Mutating a nanobody against an alphaproteobacterial DUF995 domain-containing protein

Target sequence: MFRTLMITATAVLFSTAAFADPMATRYDNTTVITNAKGEVTKIHYNKDNTFEAMGPQGTMKGTWAITDGTLCLTQTEPAPAADAKPICNPVAEHAVGDKWEMGEGDAKVMIELVAGR

Starting nanobody: QVQLVESGGGLVQAGDSLTLSCAASGRTISTYDMGWFRQHPGKEREFVASILRIDDDTYYADSVKGRFTISRDDVKNMVYLQMNSLKPEDTAVYYCAAGHTFGGLVYLRRYDYWGQGTQVTVSS

Here is the predicted structure of the unmutated complex.
Amino acid sequence: MFRTLMITATAVLFSTAAFADPMATRYDNTTVITNAKGEVTKIHYNKDNTFEAMGPQGTMKGTWAITDGTLCLTQTEPAPAADAKPICNPVAEHAVGDKWEMGEGDAKVMIELVAGR
Amino acid sequence: QVQLVESGGGLVQAGDSLTLSCAASGRTISTYDMGWFRQHPGKEREFVASILRIDDDTYYADSVKGRFTISRDDVKNMVYLQMNSLKPEDTAVYYCAAGHTFGGLVYLRRYDYWGQGTQVTVSS
Repeated sequence: MFRTLMITATAVLFSTAAFADPMATRYDNTTVITNAKGEVTKIHYNKDNTFEAMGPQGTMKGTWAITDGTLCLTQTEPAPAADAKPICNPVAEHAVGDKWEMGEGDAKVMIELVAGR
Repeated sequence: QVQLVESGGGLVQAGDSLTLSCAASGRTISTYDMGWFRQHPGKEREFVASILRIDDDTYYADSVKGRFTISRDDVKNMVYLQMNSLKPEDTAVYYCAAGHTFGGLVYLRRYDYWGQGTQVTVSS
């Protein structure tokens, strides 16, 4: 009559530096961009790699991708100029309620990640 | 594809004015947002001014606001930078740039087309 000794190996799950999706907090929320003139653009990023933007010049749609640590946006609607290229910027993880800036002078914008759509 | 060629740079005294010109060819600039950037020796290229294709809205870096004026002439396919009250700190290579925006997101974009640059040197 042998008692089976079960040695439980505790698997230490190393939290890999395998980066969580830096866009994850954006999917159910709104990215709000305010320029120096107080004009507001709102962007919805979707998990399926699409986005919609609503701003002073109306609504547009496109696709997004992460390439080499940068967030690249490609406009699809309205139809882009024939030689338009993706617009790429550094991407960082942000939490709801975060505010950060990009640009200089009158080209400076305030960006906020706001809860909800 | 659009090609951009700057001109009008040179050596001037502090307090002087200069007008930079940017001649565009290959395509009309009417569908581009246009900008001026500058690069000081040993530094990254920095934003100076931009003019949007829609309503000709203009934006300026704080360091040049009130002294510099950007304008565009879509018929002549030209962009201008009027630089008044020049300071030694304005010494740089100035670049004309053309880009596209997503409904006014020009502040978050990279410009796709660049000129070769024109040197502006302001002596004290």

The site on this DUF995 protein combines strands bearing hydrophobic residues, such as Phe51, Met60, Ile87 and Met102, with loops bearing charged ones, such as Lys37, Asp83, Lys85 and Asp106. All structures and binding effects here come from evaluating computer-modelled interfaces, not from measurement.

Each candidate is compared with the reference, the best design so far. Mutations are always in the binder, and numbering is sequential along each chain, not by an antibody scheme.

The starting nanobody has no reliably modelled position on the target, so no contacts can be assigned. What happens with T58D in CDR2 plus F102P, G103Q and G104K in CDR3?

Prediction: This is a better predicted binder and becomes the reference. Asp58 hydrogen-bonds through its backbone to target Lys37, and Pro102 rests on target Met60 and Ile87. Gln103 hydrogen-bonds to the target's backbone at Gln57 and Gly58, while Lys104 forms a salt bridge with target Glu39. Replacing glycines with side chains plausibly anchors CDR3, though no mutation can be credited individually.

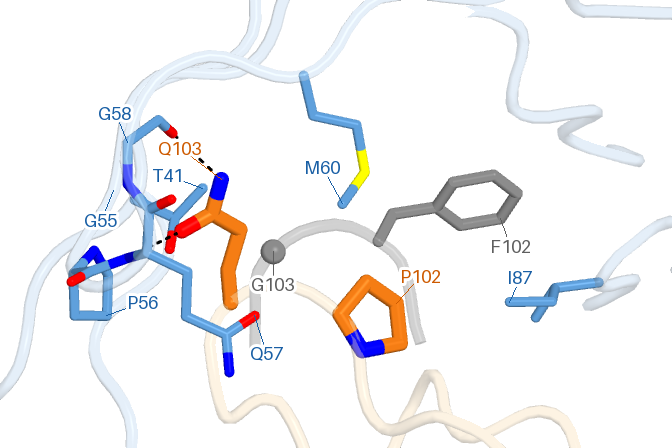
G103Q and F102P near target Gln57, Met60 and Ile87, with old side chains gray, new ones orange and target residues blue. Here and below, any dashes link polar atoms that lie close in one sampled model; the description keeps to bonds found in a majority of the models.

Arg110 in CDR3 lies against target Lys85 and Ile87. What does R110Q do?

Prediction: Predicted affinity rises sharply, and Gln110 is carried forward. It keeps the Ile87 contact and leaves Lys85, while binder Leu105 loses touch with target Thr41. A neutral side chain probably relieves repulsion between arginine and lysine.

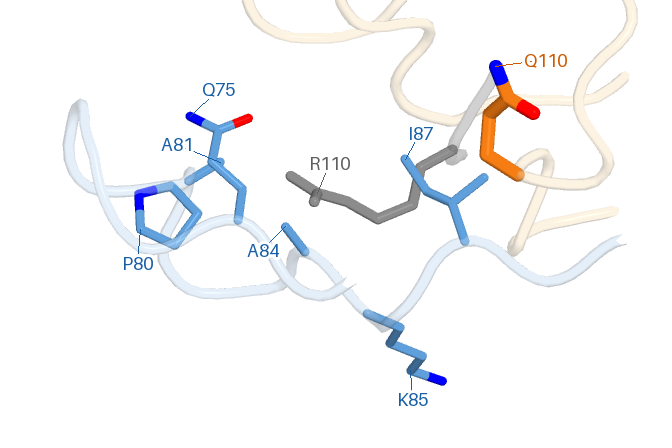
R110Q beside target Lys85 and Ile87.

Tyr32 in CDR1 hydrogen-bonds to target Asp83, and Tyr107 in CDR3 contacts target Met102. Ile54 in CDR2 and Leu108 in CDR3 have no consistent partners. How does combining Y32E, I54V, Y107M and L108Y turn out?

Prediction: The result is a large predicted loss, with no dependable binding position. Glu32 would bring negative charge toward Asp83, and Met107 lacks an aromatic ring, but their effects cannot be separated from the other mutations.

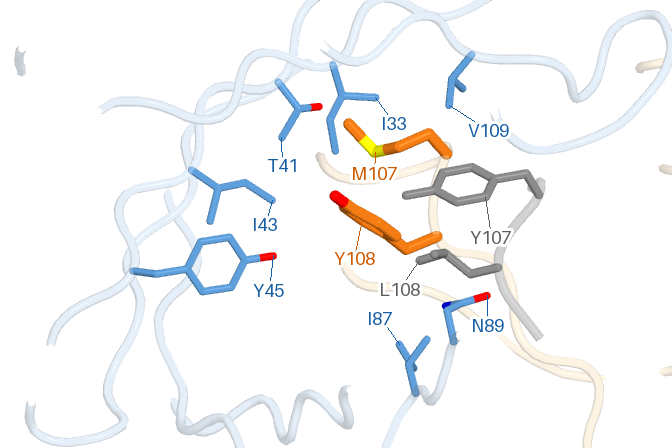
Y107M and L108Y, overlaid on the reference pose, near target Ile33, Ile87 and Val109.

Asp57 in CDR2 only grazes target Lys37. What follows from D57S?

Prediction: Predicted affinity is much lower, and the model no longer places the binder with confidence. So faint a contact does not explain this.

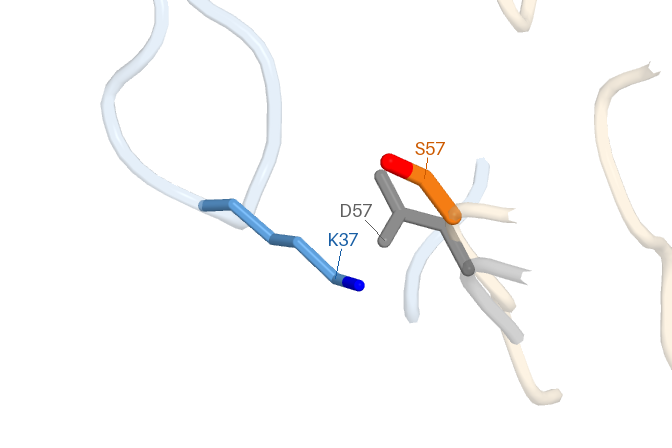
D57S near target Lys37.

His100 in CDR3 hydrogen-bonds to target Asp83 and touches Ala84. What about H100V?

Prediction: The candidate is a poorer predicted binder. Val100 merely brushes target Ile87, and binder Tyr32 stops packing against Asp83. Valine's side chain cannot hydrogen-bond, which likely loosens the hold on this acidic loop.

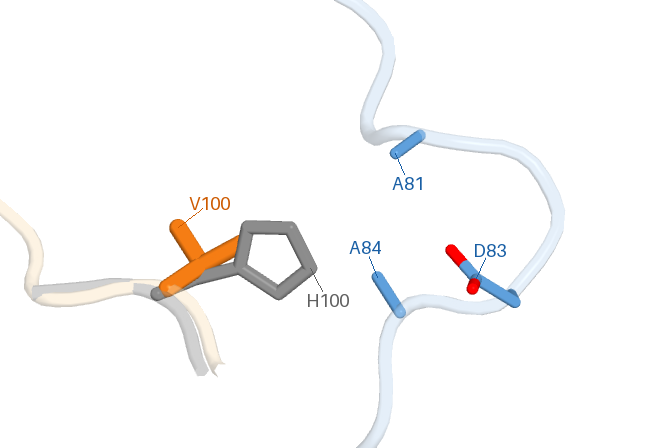
H100V with target Ala81, Asp83 and Ala84.

Tyr59 in CDR2 lies against target Lys37 and Asp106, Pro102 against target Met60 and Ile87, and Tyr107 against target Met102; Ile54 has no regular partner. What comes of I54V, Y59Q, P102T and Y107K together?

Prediction: Predicted affinity falls steeply, and the binding position becomes uncertain. Putting polar or charged groups where rings packed may be responsible, though no single mutation is isolated.

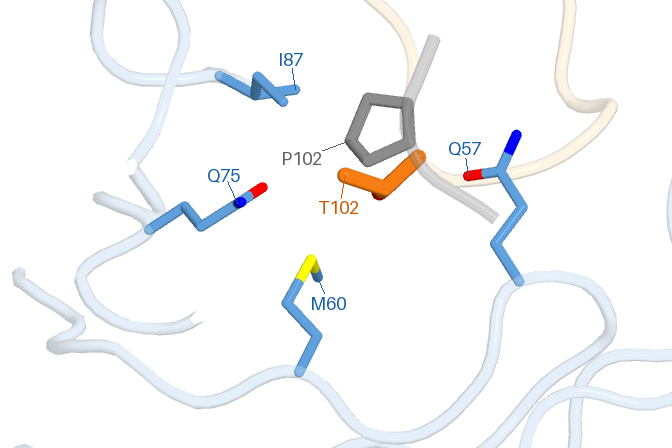
P102T, overlaid on the reference pose, near target Met60 and Ile87.

With Tyr59 spanning target Lys37 and Asp106, what is the effect of Y59V?

Prediction: This is a far poorer predicted binder. Val59 touches only Asp106. Binder Ile54 picks up target Gln57, but binder His100 loses its hydrogen bond to Asp83. Valine seems too short to cover lysine's hydrocarbon stem as the ring does, and the distant changes suggest a shifted interface.

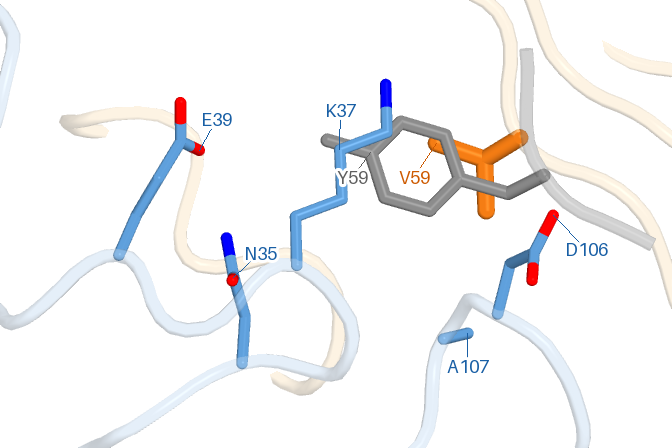
Y59V with target Lys37 and Asp106.

How does D57N fare, given Asp57's marginal contact with target Lys37?

Prediction: It brings a large predicted loss and no reliable placement. Asparagine keeps aspartate's shape without its charge, so charge may matter in this reference, although the contacts offer little explanation.

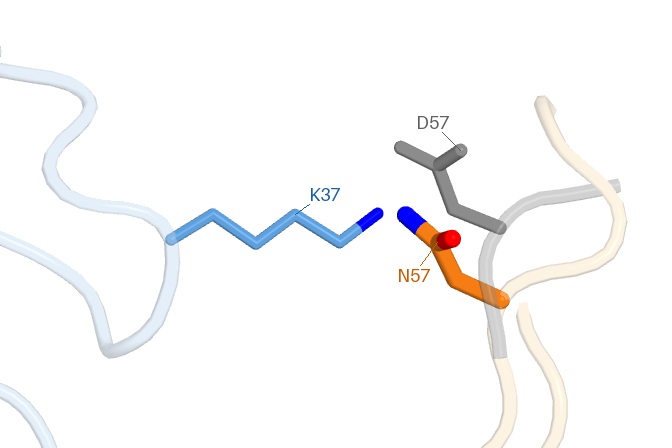
D57N near target Lys37.

In CDR1, Arg27 forms a salt bridge and Tyr32 a hydrogen bond with target Asp83. Asp58's backbone bonds to target Lys37, and Leu108 has no stable contact. What results from R27P, Y32L, D58E and L108T?

Prediction: Predicted affinity is far lower, with no trustworthy arrangement of the complex. Neither proline nor leucine can replace the polar links to Asp83, a plausible but unisolated cause.

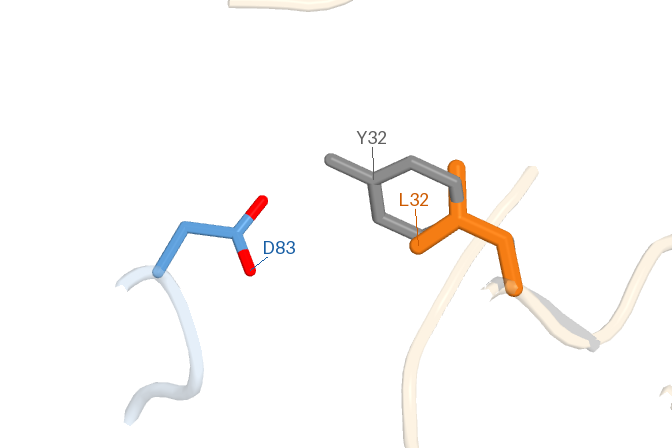
Y32L, overlaid on the reference pose, beside target Asp83.

Tyr107 rests against target Met102. What does Y107S do by itself?

Prediction: Predicted affinity drops heavily, and the binder has no settled position. Small, polar serine presumably cannot cover this hydrophobic surface. The methionine and lysine tried here also lack the ring, though they came with other mutations.

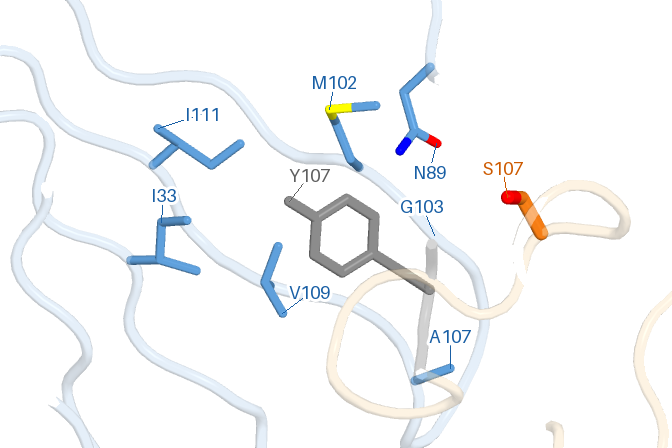
Y107S, overlaid on the reference pose, near target Met102, Val109 and Ile111.

Asp57 skims target Lys37, while in CDR3 Arg109 touches target Pro90 and Asp112 touches target Lys85. What happens with D57S, R109L and D112M?

Prediction: The combination gives a predicted gain and becomes the reference. Ser57 and Leu109 make no consistent contacts, and Met112 lies against target Asp83. Binder Ile54 gains target Gln57 and binder Tyr107 gains target Ala107. Less favorably, binder Phe47 loses Ala107, binder Lys104 loses Gln57, and binder Asp55 approaches the like-charged target Glu39. Removing a negative charge near Asp83 may help. Since D57S alone was a large predicted loss, its effect evidently depends on the accompanying mutations.

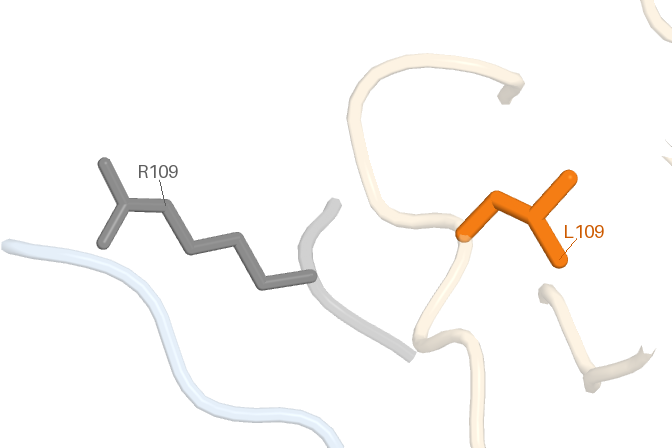
R109L, with the old binder overlaid on the new pose and no target residue close enough to draw.

Arg27, Tyr32 and CDR3's Tyr113 all bond to target Asp83, and Gln110 touches target Ile87. Where do R27K, Y32S, Q110N and Y113N lead?

Prediction: They make a much poorer predicted binder. Lys27 keeps the salt bridge, and Asn110 keeps Ile87 while adding a hydrogen bond to target Pro86's backbone. Ser32 and Asn113, however, lose steady contact. These shorter side chains probably cannot reach Asp83, though neither is tested alone.

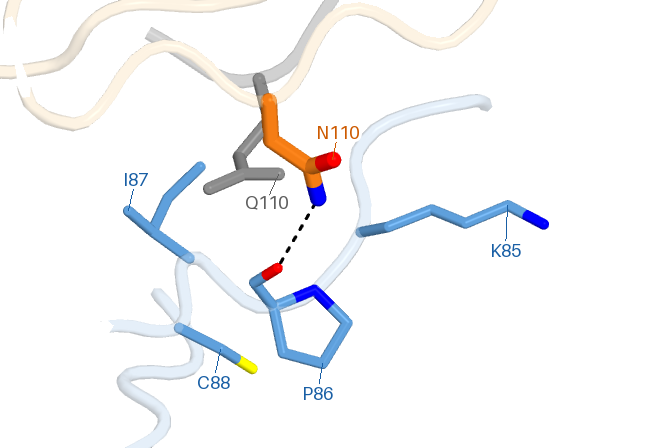
Q110N beside target Pro86 and Ile87.

Pro102 sits on target Met60 and Ile87. What is the effect of P102L?

Prediction: Predicted affinity is higher, and Leu102 joins the reference. It packs against target Phe51, Ala53 and Met60, apparently reaching further into this hydrophobic patch than proline. That seems to outweigh binder Gln103 losing target Pro56 and binder Tyr107 losing target Ala107.

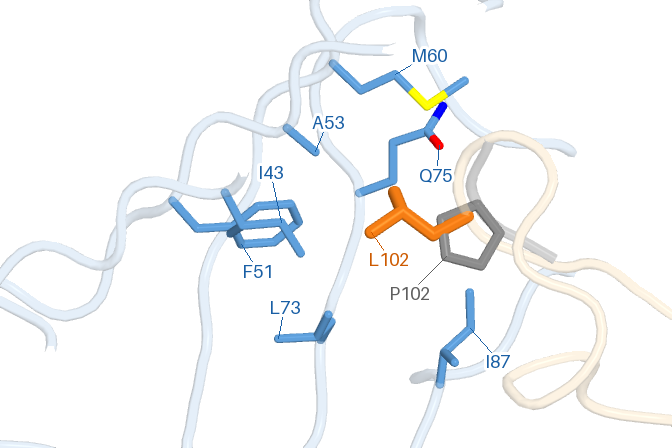
P102L among target Phe51, Ala53, Met60 and Ile87.

Asp58 now has a salt bridge as well as a backbone bond with target Lys37. Gln103 hydrogen-bonds to the target's backbone at Ala53, Gln57 and Gly58, and Gln110 touches Ile87. What do D58T, Q103F and Q110R do?

Prediction: A large predicted loss results. Thr58 keeps only the backbone bond, and Phe103 packs broadly but makes no hydrogen bonds. Arg110 adds bonds to target Cys88's backbone and Asn89, while binder Tyr60 loses its backbone pairing with target Asp106. The lost polar links and restored positive charge may all contribute.

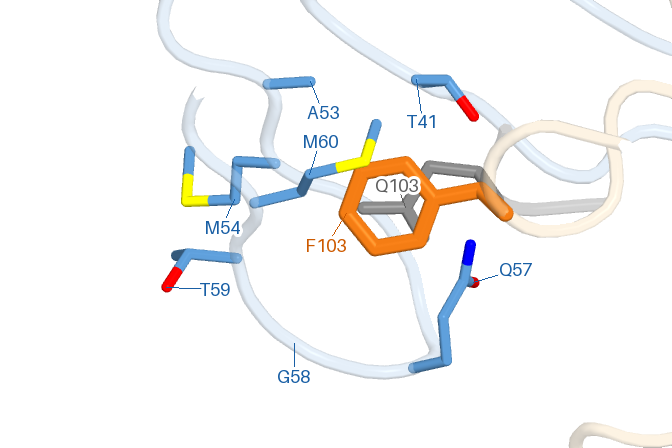
Q103F with target Thr41, Ala53, Gln57 and Met60.

Asp58 pairs with target Lys37, Gln103 with the target's backbone, and Lys104 with target Glu39, while Met112 touches Asp83. How do D58T, Q103F, K104G and M112D fare?

Prediction: Predicted affinity falls. Thr58 scarcely reaches Lys37, Gly104 just skirts target Gln57, and Asp112 touches target Lys85. Phe103 settles against target Ile43, Phe51, Ala53 and Leu73, while binder Leu102 loses Phe51 and Ala53. The new packing seemingly fails to repay the lost salt bridges and hydrogen bonds, though the mutations cannot be judged separately.

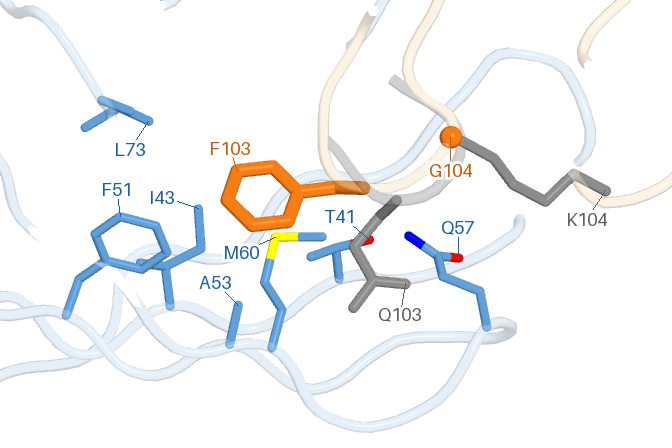
Q103F and K104G near target Phe51, Gln57, Met60 and Leu73.

The best design overall is the P102L candidate, a far better predicted binder than the start, with a confidently modelled interface. It carries D57S, T58D, F102L, G103Q, G104K, R109L, R110Q and D112M.

Final nanobody: QVQLVESGGGLVQAGDSLTLSCAASGRTISTYDMGWFRQHPGKEREFVASILRIDDSDYYADSVKGRFTISRDDVKNMVYLQMNSLKPEDTAVYYCAAGHTLQKLVYLLQYMYWGQGTQVTVSS

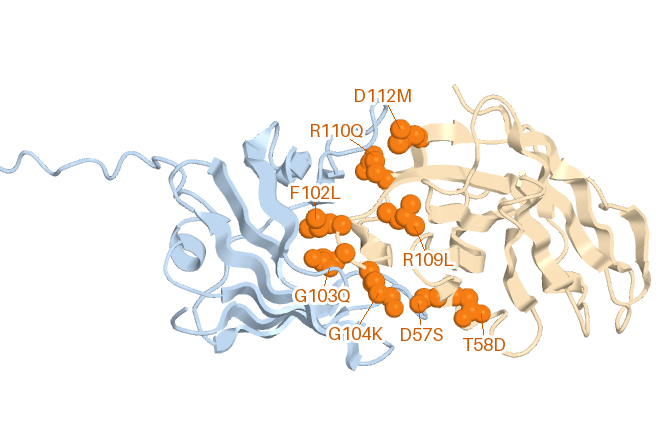
The final complex, target pale blue and binder pale orange, with side chains that differ from the start as orange spheres.

What does this target want from a binder? Single mutations give the clearest guidance. The predictions favor leucine at 102 on the target's Phe51 and Met60 patch, tyrosine at 107 on target Met102, tyrosine at 59 across target Lys37 and Asp106, neutral glutamine at 110 on target Ile87, and histidine at 100 by the Asp83 loop.

With less direct support, they favor Arg27, Tyr32 and Tyr113 converging on target Asp83, Gln103 bonding to the target's backbone, and Asp58 and Lys104 pairing with target Lys37 and Glu39. They disfavor shrinking the interface tyrosines, placing arginine beside target Lys85, and trading polar anchors for hydrophobic bulk. Position 57 calls for caution, since removing its aspartate is tolerated only alongside R109L and D112M among these candidates.